Nanobody variants against a DUF6894 family protein

An arginine on a loop just beyond a helix is the landmark of this site on the DUF6894 family protein from Mesorhizobium sp. ES1-1. Around it lie acidic loop residues, aromatic strand residues and one face of the helix. The structures and binding effects described here were all computed, and only experiments could confirm them.

Target sequence, possibly one domain of the protein: MARYYFDYFDSEDVPIPDTDGADLPSFHAAKNEAVKALSGLAGDIRLNGRHRVLQFTIRDDGGRELCLVSLQLEVQPL

Starting nanobody (VHH), 122 residues: QVQLAESGGGLVQAGGSLRLSCAASGRTLKPINMGWFRQAPGKERDFVAGILWVLSTKYYADSVKGRFTITRDNYKNTLYLQMDSLKPEDTAVYYCKGKFTDEELDREVYVWGQGTLVTVSS

Modelled complex:
């Protein structure tokens, strides 16, 4: 168990820093939680233009940024 | 339409506790995030606490961290704010705000509640 913090970024809104964090079995589990959350958000958000980026930055207890999990949505006319 | 209704405000002595509730009503809603803001007389509306629905990511203003706890009830789409160790400077009107997916209009909407007054006496 370690504590991970999931700072949220949305290209069309203000960032949401994670104050509390969550206890998870491993960094691998933390990455999977971020992927699952972004997949769910993709179904909930609505594009206002042609482009949207949703991201979590995963931090550890020491404040170190470990990775960035990103989902990018684009609608391109053909 | 989505409507937010706050409850639980009142008069309390310093050091006391209150629990605010924010109930969402209207058609079926998919919350993206919800939170609490407060406005003291003559001041700007300030952020207090919020929650990102998908991970229950909780975030707090520095002035309330450790004293206030935000929680949610998934069944009722209800947001709560437990306020402990209240201080006179916590006196304000507390507002619930939510960002929702409006599936009928196919867009995201922001909704504010009407507010509930919290008065903390010394």
């Amino acid at each position: 168990m370690a504590r991970y913090y999931f700072d949220y970024f949305d290209s069309e809104d203000v960032p949401i820093p994670d104050t509390d964090g969550a206890d998870l079995p491993s960094f691998h589990a933390a990455k999977n939680e971020a992927v699952k959350a972004l997949s769910g958000l993709a179904g909930d958000i609505r594009l206002n233009g042609r482009h949207r980026v949703l991201q979590f930055t995963i931090r550890d207890d020491g404040g170190r940024e470990l990775c960035l999990v990103s989902l990018q949505l684009e609608v391109q006319p053909l | 339409q989505v409507q937010l209704a706050e409850s639980g405000g009142g008069l309390v002595q310093a050091g006391g506790s209150l629990r605010l509730s924010c109930a969402a009503s209207g058609r079926t809603l998919k919350p993206i995030n919800m939170g609490w803001f407060r406005q003291a007389p003559g001041k700007e509306r300030d952020f207090v606490a919020g929650i990102l629905w998908v991970l229950s990511t909780k975030y707090y203003a520095d002035s309330v961290k450790g004293r206030f706890t935000i929680t949610r009830d998934n069944y009722k789409n209800t947001l709560y704010l437990q306020m402990d160790s209240l201080k006179p400077e916590d006196t304000a009107v507390y507002y619930c705000k939510g960002k929702f997916t409006d599936e009928e209009l196919d867009r995201e909407v922001y909704v504010w509640g009407q507010g509930t007054l919290v008065t903390v006496s010394s």

Numbering runs sequentially along each chain, not by an antibody scheme. Every mutation was made in the binder, and each variant was built on the running best and compared with it.

Variant 1. With p.Lys58Glu and p.Glu108Asp together, predicted affinity fell sharply. Binder Lys58 in CDR2 had shared a backbone hydrogen bond with target Thr19 and rested against target Asp20. Binder Glu108 in CDR3 had touched target Ile45, hydrogen-bonded to the Arg46 backbone and formed a salt bridge with Arg52. The variant could not be placed reliably. Repulsion from target Asp20 or the shorter reach of aspartate could have been responsible.

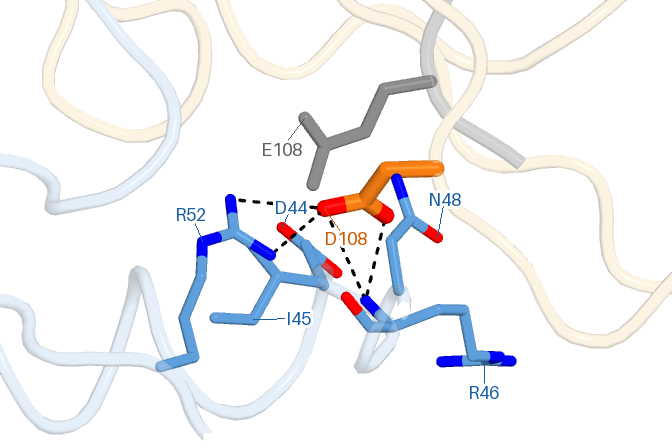
Close-up of p.Glu108Asp near target Ile45, Arg46 and Arg52, with the old side chain gray, the new one orange and target residues blue. Here and below, any dashes link polar atoms that lie close in one sampled model; the description keeps to bonds found in a majority of the models.

Variant 2. The mutation p.Val54Leu caused a large fall in predicted affinity. In CDR2, valine had sat against Ala37 and Leu41 of the target helix. No dependable binding geometry emerged with leucine, suggesting too little room for a longer side chain.

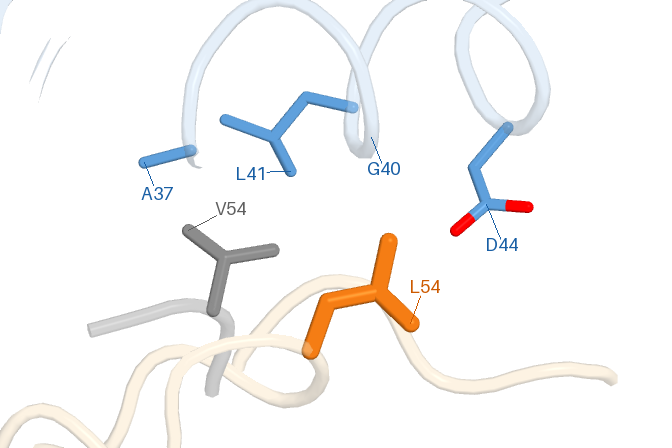
Close-up of p.Val54Leu beside target Ala37, Gly40, Leu41 and Asp44.

Variant 3. Combining p.Glu103Asp and p.Tyr110Asp in CDR3 lowered predicted affinity. Binder Glu103 had only grazed target Arg46, while binder Tyr110 had hydrogen-bonded to target Asp13. The new complex was too uncertain to read. An aspartate facing another aspartate seemed a plausible problem, but neither mutation was tested alone.

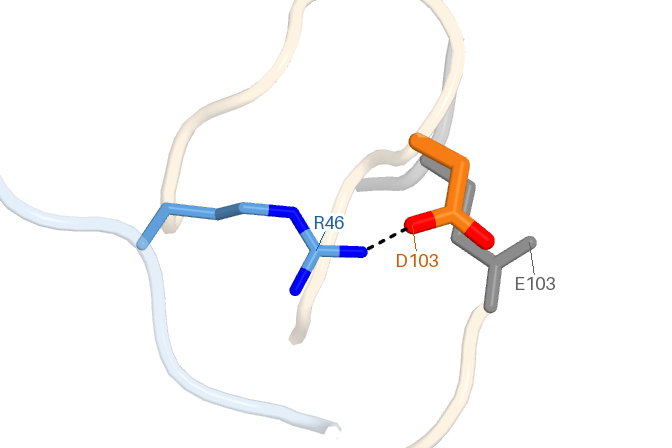
Close-up of p.Glu103Asp near target Arg46.

Variant 4. After p.Val54Ala, predicted affinity stayed about level. Alanine kept the contact with target Leu41 and lost the one with Ala37. Taken with the leucine result, this suggested that the position tolerated shrinking better than growing. The starting design remained the running best.

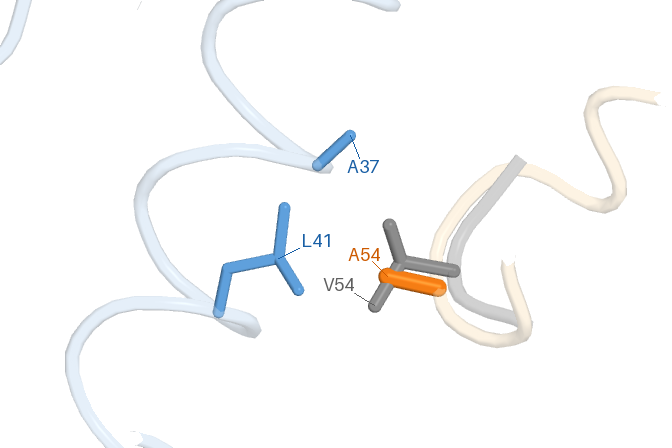
Close-up of p.Val54Ala beside target Ala37 and Leu41.

Variant 5. Predicted affinity dropped steeply with p.Leu52Lys. This CDR2 leucine had nestled against target Tyr8, Ile16 and Phe56, and the lysine variant found no convincing placement. Burying a charge on so hydrophobic a patch was probably costly.

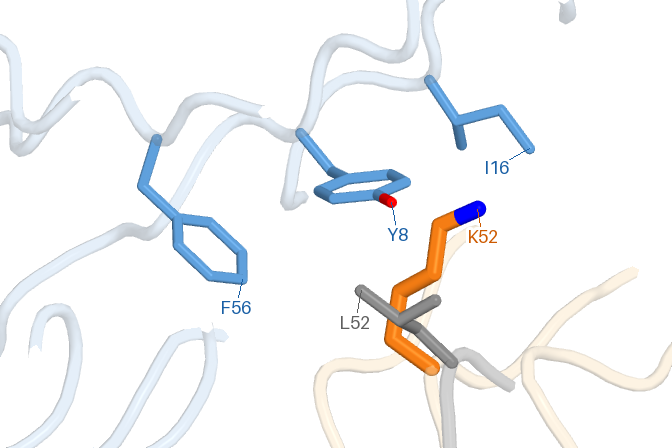
Close-up of p.Leu52Lys near target Tyr8, Ile16 and Phe56.

Variant 6. The pair p.Asn33Thr and p.Tyr59His raised predicted affinity. In CDR1, threonine touched target Ile16 as asparagine had. In CDR2, histidine gave up tyrosine's contact with target Ile16, stayed against Pro17 and added a hydrogen bond to Thr19. A smaller polar ring may have suited this target loop, although the gain could not be assigned to either mutation. Both were carried forward in the new running best.

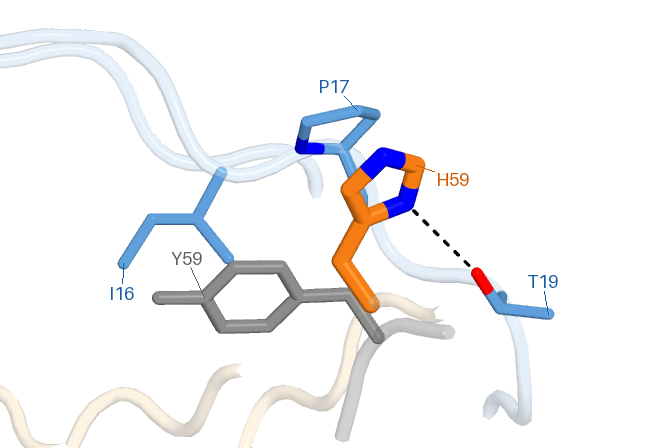
Close-up of p.Tyr59His beside target Ile16, Pro17 and Thr19.

Variant 7. With p.Leu55Val, predicted affinity fell. The CDR2 leucine had spanned target Phe6, Ala37 and Phe56, whereas valine reached only Ala37. Binder Val54 also lost its hold on the helix, and binder Glu108 left target Ile45, though binder Lys99 lay closer against target Asp13. Valine appeared too short to link the helix with the aromatic strand residues.

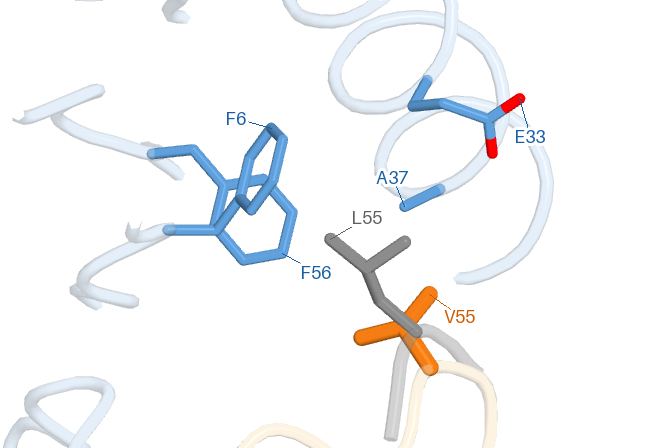
Close-up of p.Leu55Val near target Phe6, Glu33, Ala37 and Phe56.

Variant 8. Introducing p.Leu52Met with p.Lys58Asn reduced predicted affinity. Leucine at this stage touched target Tyr8 and Phe56, and methionine extended that to Ile16 and Leu41. Asparagine preserved lysine's contacts and added hydrogen bonds to target Thr19 and Asp20, while binder Thr33 parted from target Ile16. These mostly richer contacts did not explain the fall. Methionine's flexibility or the loss of a positive charge near target Asp20 might have contributed.

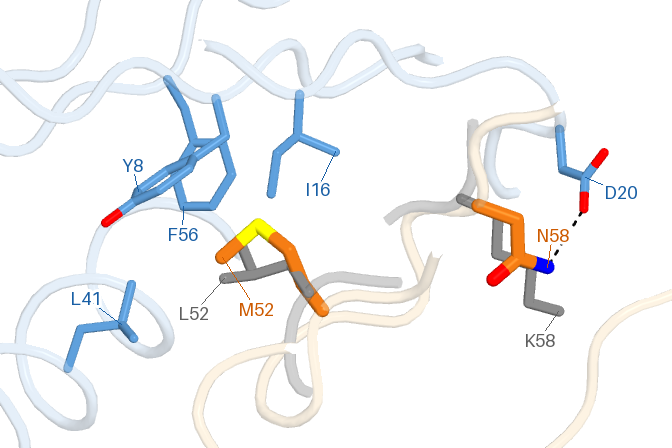
Close-up of p.Lys58Asn and p.Leu52Met with target Tyr8, Ile16, Asp20, Leu41 and Phe56.

Variant 9. A large loss of predicted affinity followed p.Leu52Phe. Leucine's fit against target Tyr8 and Phe56 gave way to an unreliable model of the complex. Hydrophobicity alone was apparently insufficient, and the rigid ring may have been the wrong shape.

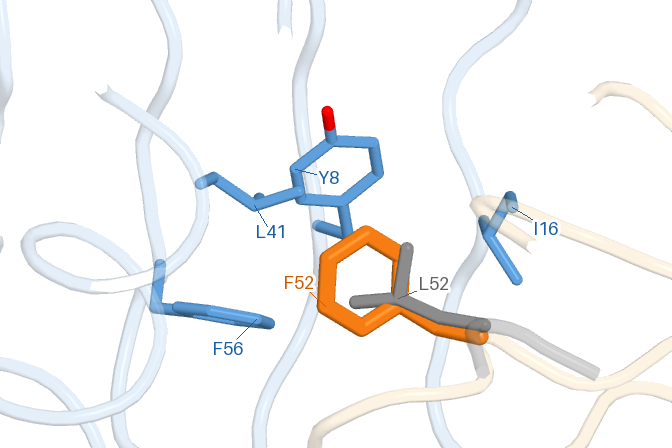
Close-up of p.Leu52Phe among target Tyr8, Ile16, Leu41 and Phe56.

Variant 10. Predicted affinity rose with p.Thr57Val in CDR2. Threonine had touched target Ile16 and Asp18, while valine touched Phe6 and Asp18. Exchanging a hydroxyl for a methyl kept the branched shape and probably suited the edge of the aromatic patch. This variant became the running best.

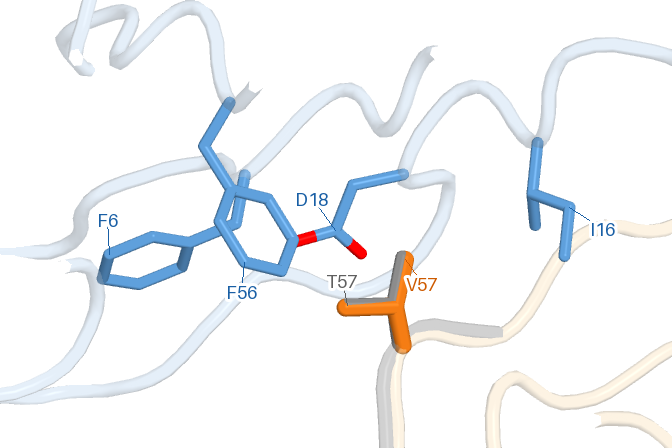
Close-up of p.Thr57Val near target Phe6, Ile16, Asp18 and Phe56.

Variant 11. The CDR3 mutation p.Arg107Ala left predicted affinity essentially unchanged. Both side chains merely brushed target Arg46, and a new contact between binder Ile32 and target Asp44 brought no evident benefit. The position seemed peripheral, and the mutation was not kept.

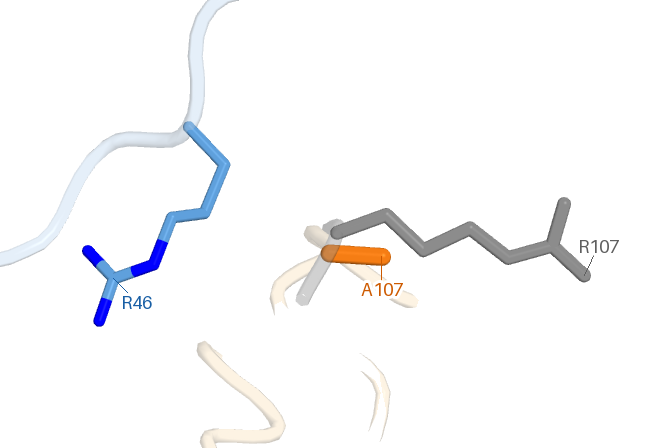
Close-up of p.Arg107Ala near target Arg46.

Variant 12. On making p.Trp53Leu, predicted affinity rose. Neither residue had a lasting contact with the target, so the contacts offered no explanation. The smaller side chain may have changed how CDR2 presented the neighbouring binder residues Leu52, Val54 and Leu55. The mutation joined the running best.

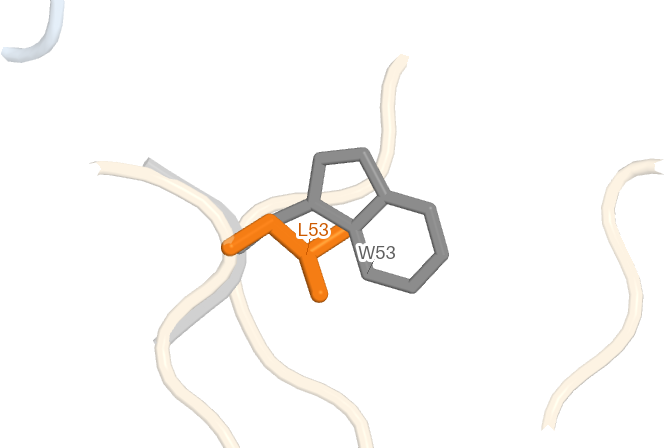
Close-up of p.Trp53Leu, with no target residue near enough to be drawn.

Variant 13. Together, p.Leu55Phe and p.Glu103Tyr lowered predicted affinity. Phenylalanine retained target Phe6, Ala37 and Phe56 and also met Glu33. Tyrosine leaned on target Arg46, which glutamate had hardly reached, and hydrogen-bonded to Asp44. Binder Leu52 additionally met target Leu41, and binder Lys99 lay against target Asp13. The added contacts left the fall unexplained, though crowding by either ring was possible.

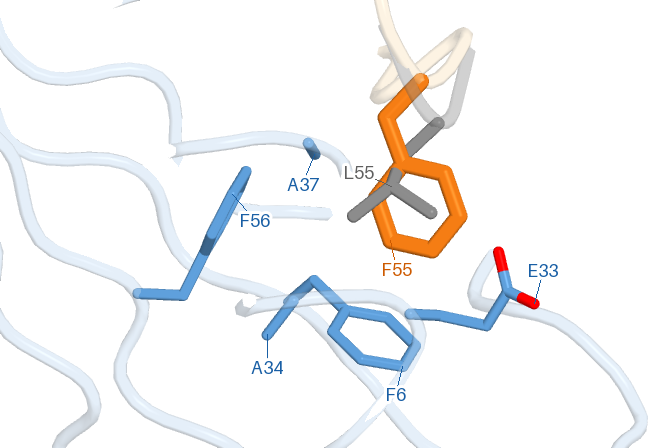
Close-up of p.Leu55Phe beside target Phe6, Glu33, Ala37 and Phe56.

Variant 14. Predicted affinity fell heavily with p.Leu55Arg and p.Asp106Arg. Binder Arg55 still lay against target Phe6, Ala37 and Phe56, but brought a charge to that nonpolar surface. In CDR3, binder Asp106 had formed a salt bridge with target Arg46, which its arginine replacement scarcely touched. Either change could have been costly, and their shares were not separated.

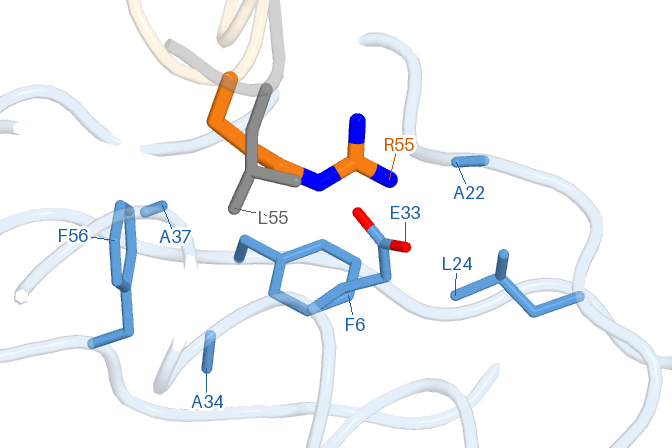
Close-up of p.Leu55Arg with target Phe6, Glu33, Ala37 and Phe56 among the surrounding residues.

Variant 15. The mutation p.Leu52His sent predicted affinity far down. No trustworthy arrangement replaced leucine's packing on target Tyr8 and Phe56. Alongside the lysine and phenylalanine results, this pointed to a need for both nonpolar character and an aliphatic shape.

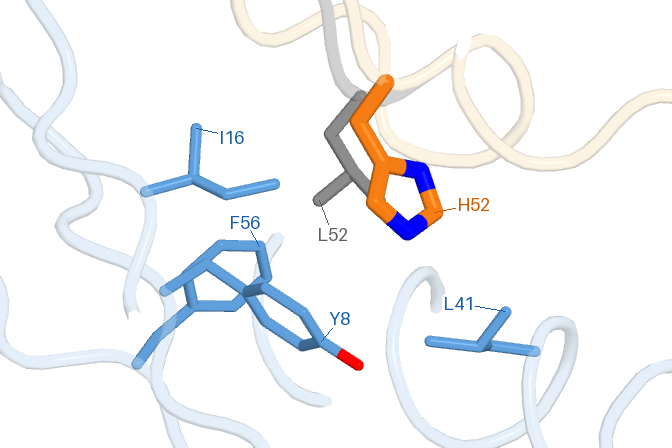
Close-up of p.Leu52His near target Tyr8, Ile16, Leu41 and Phe56.

Variant 16. With p.Asp106Phe alone, predicted affinity declined. The ring rested on target Arg46 in place of the salt bridge. Binder Glu103 then paired with that arginine, apparently without making up the loss. This supported a preference for negative charge at binder position 106.

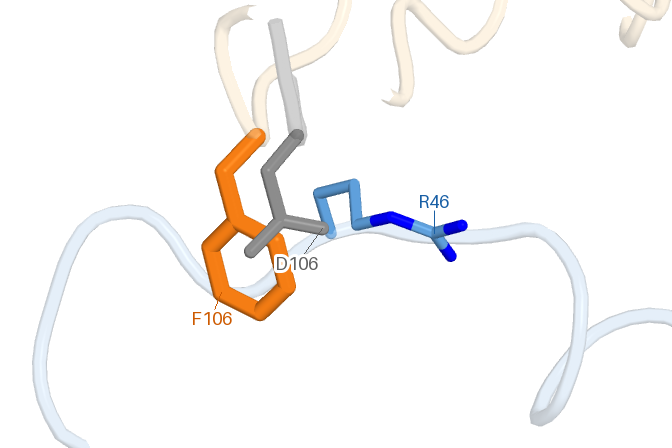
Close-up of p.Asp106Phe beside target Arg46.

Variant 17. Pairing p.Leu55Glu with p.Glu103Arg produced a steep fall in predicted affinity. Binder Glu55 kept target Ala37, lost Phe6 and Phe56, and sat near the similarly charged Glu33. Binder Arg103 put a positive charge near target Arg46, which glutamate had only skimmed. Repulsion at either place and the lost aromatic packing probably outweighed a new contact between binder Leu52 and target Leu41.

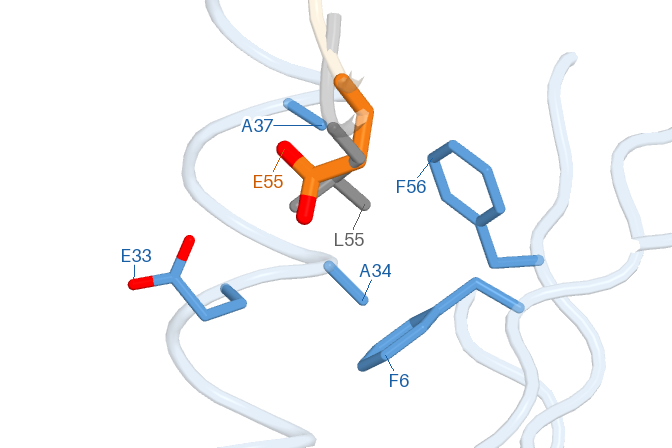
Close-up of p.Leu55Glu near target Phe6, Glu33, Ala37 and Phe56.

Variant 18. The reversion p.Val57Thr lowered predicted affinity. Valine's only steady partner in the running best was now target Asp18. Threonine kept it and added a hydrogen bond to the target Phe6 backbone. The contacts did not account for the fall, but that bond may not have repaid the cost of taking the hydroxyl out of water. The result agreed with variant 10, and valine stayed.

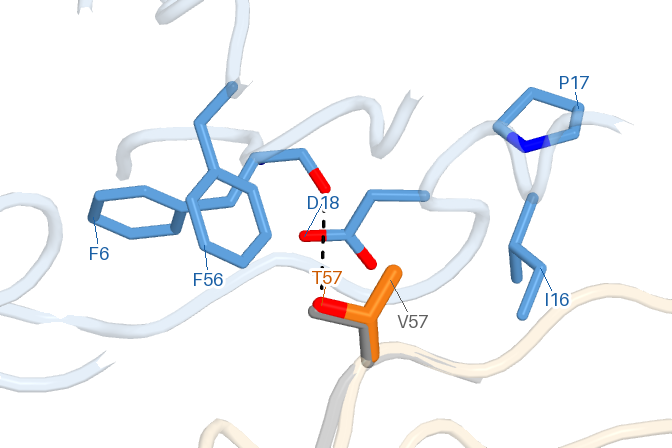
Close-up of p.Val57Thr near target Phe6, Ile16, Pro17, Asp18 and Phe56.

The overall best was variant 12, carrying p.Asn33Thr, p.Trp53Leu, p.Thr57Val and p.Tyr59His. Its predicted affinity was far above that of the start, and its interface was modelled with confidence.

Final sequence: QVQLAESGGGLVQAGGSLRLSCAASGRTLKPITMGWFRQAPGKERDFVAGILLVLSVKHYADSVKGRFTITRDNYKNTLYLQMDSLKPEDTAVYYCKGKFTDEELDREVYVWGQGTLVTVSS

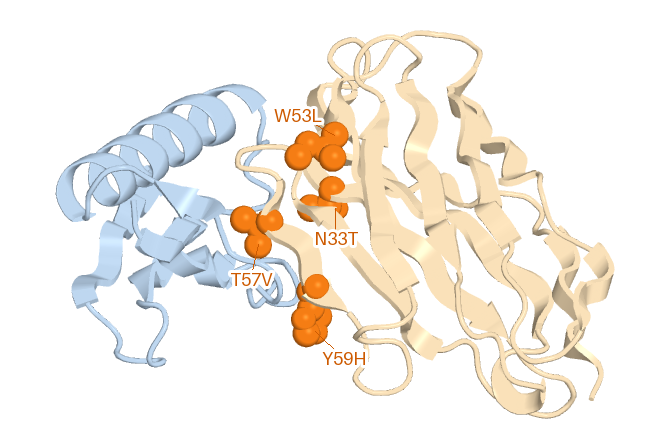
The whole final complex, with the target pale blue, the binder pale orange and side chains that differ from the start as orange spheres.

Against this target, the predictions favored a closely fitted aliphatic CDR2. Binder Leu52 covered target Tyr8 and Phe56, binder Leu55 linked target Phe6, Ala37 and Phe56, and a small valine or alanine at binder position 54 faced the helix. Valine was preferred to threonine at position 57, and leucine to tryptophan at 53. Along the target loop, binder Lys58 and Tyr60 hydrogen-bonded through their backbones to Thr19, and binder His59, favored together with Thr33, engaged target Pro17 and Thr19.

Around that core, the favored design matched charges. Binder Asp106 paired with target Arg46, binder Glu108 with target Arg52, binder Lys99 with target Asp10 and Asp13, and binder Lys30 with target Asp44. Binder Thr101 and Tyr110 added hydrogen bonds to target Asp44 and Asp13, respectively. Of these, only Asp106 was tested alone. The predictions argued against rings or charges at binder position 52, extra length at 54, a shorter side chain at 55 and removal of the acid at 106. Less directly, because those mutations came in pairs, they also disfavored charge or bulk at 55 and like charges facing each other across the interface.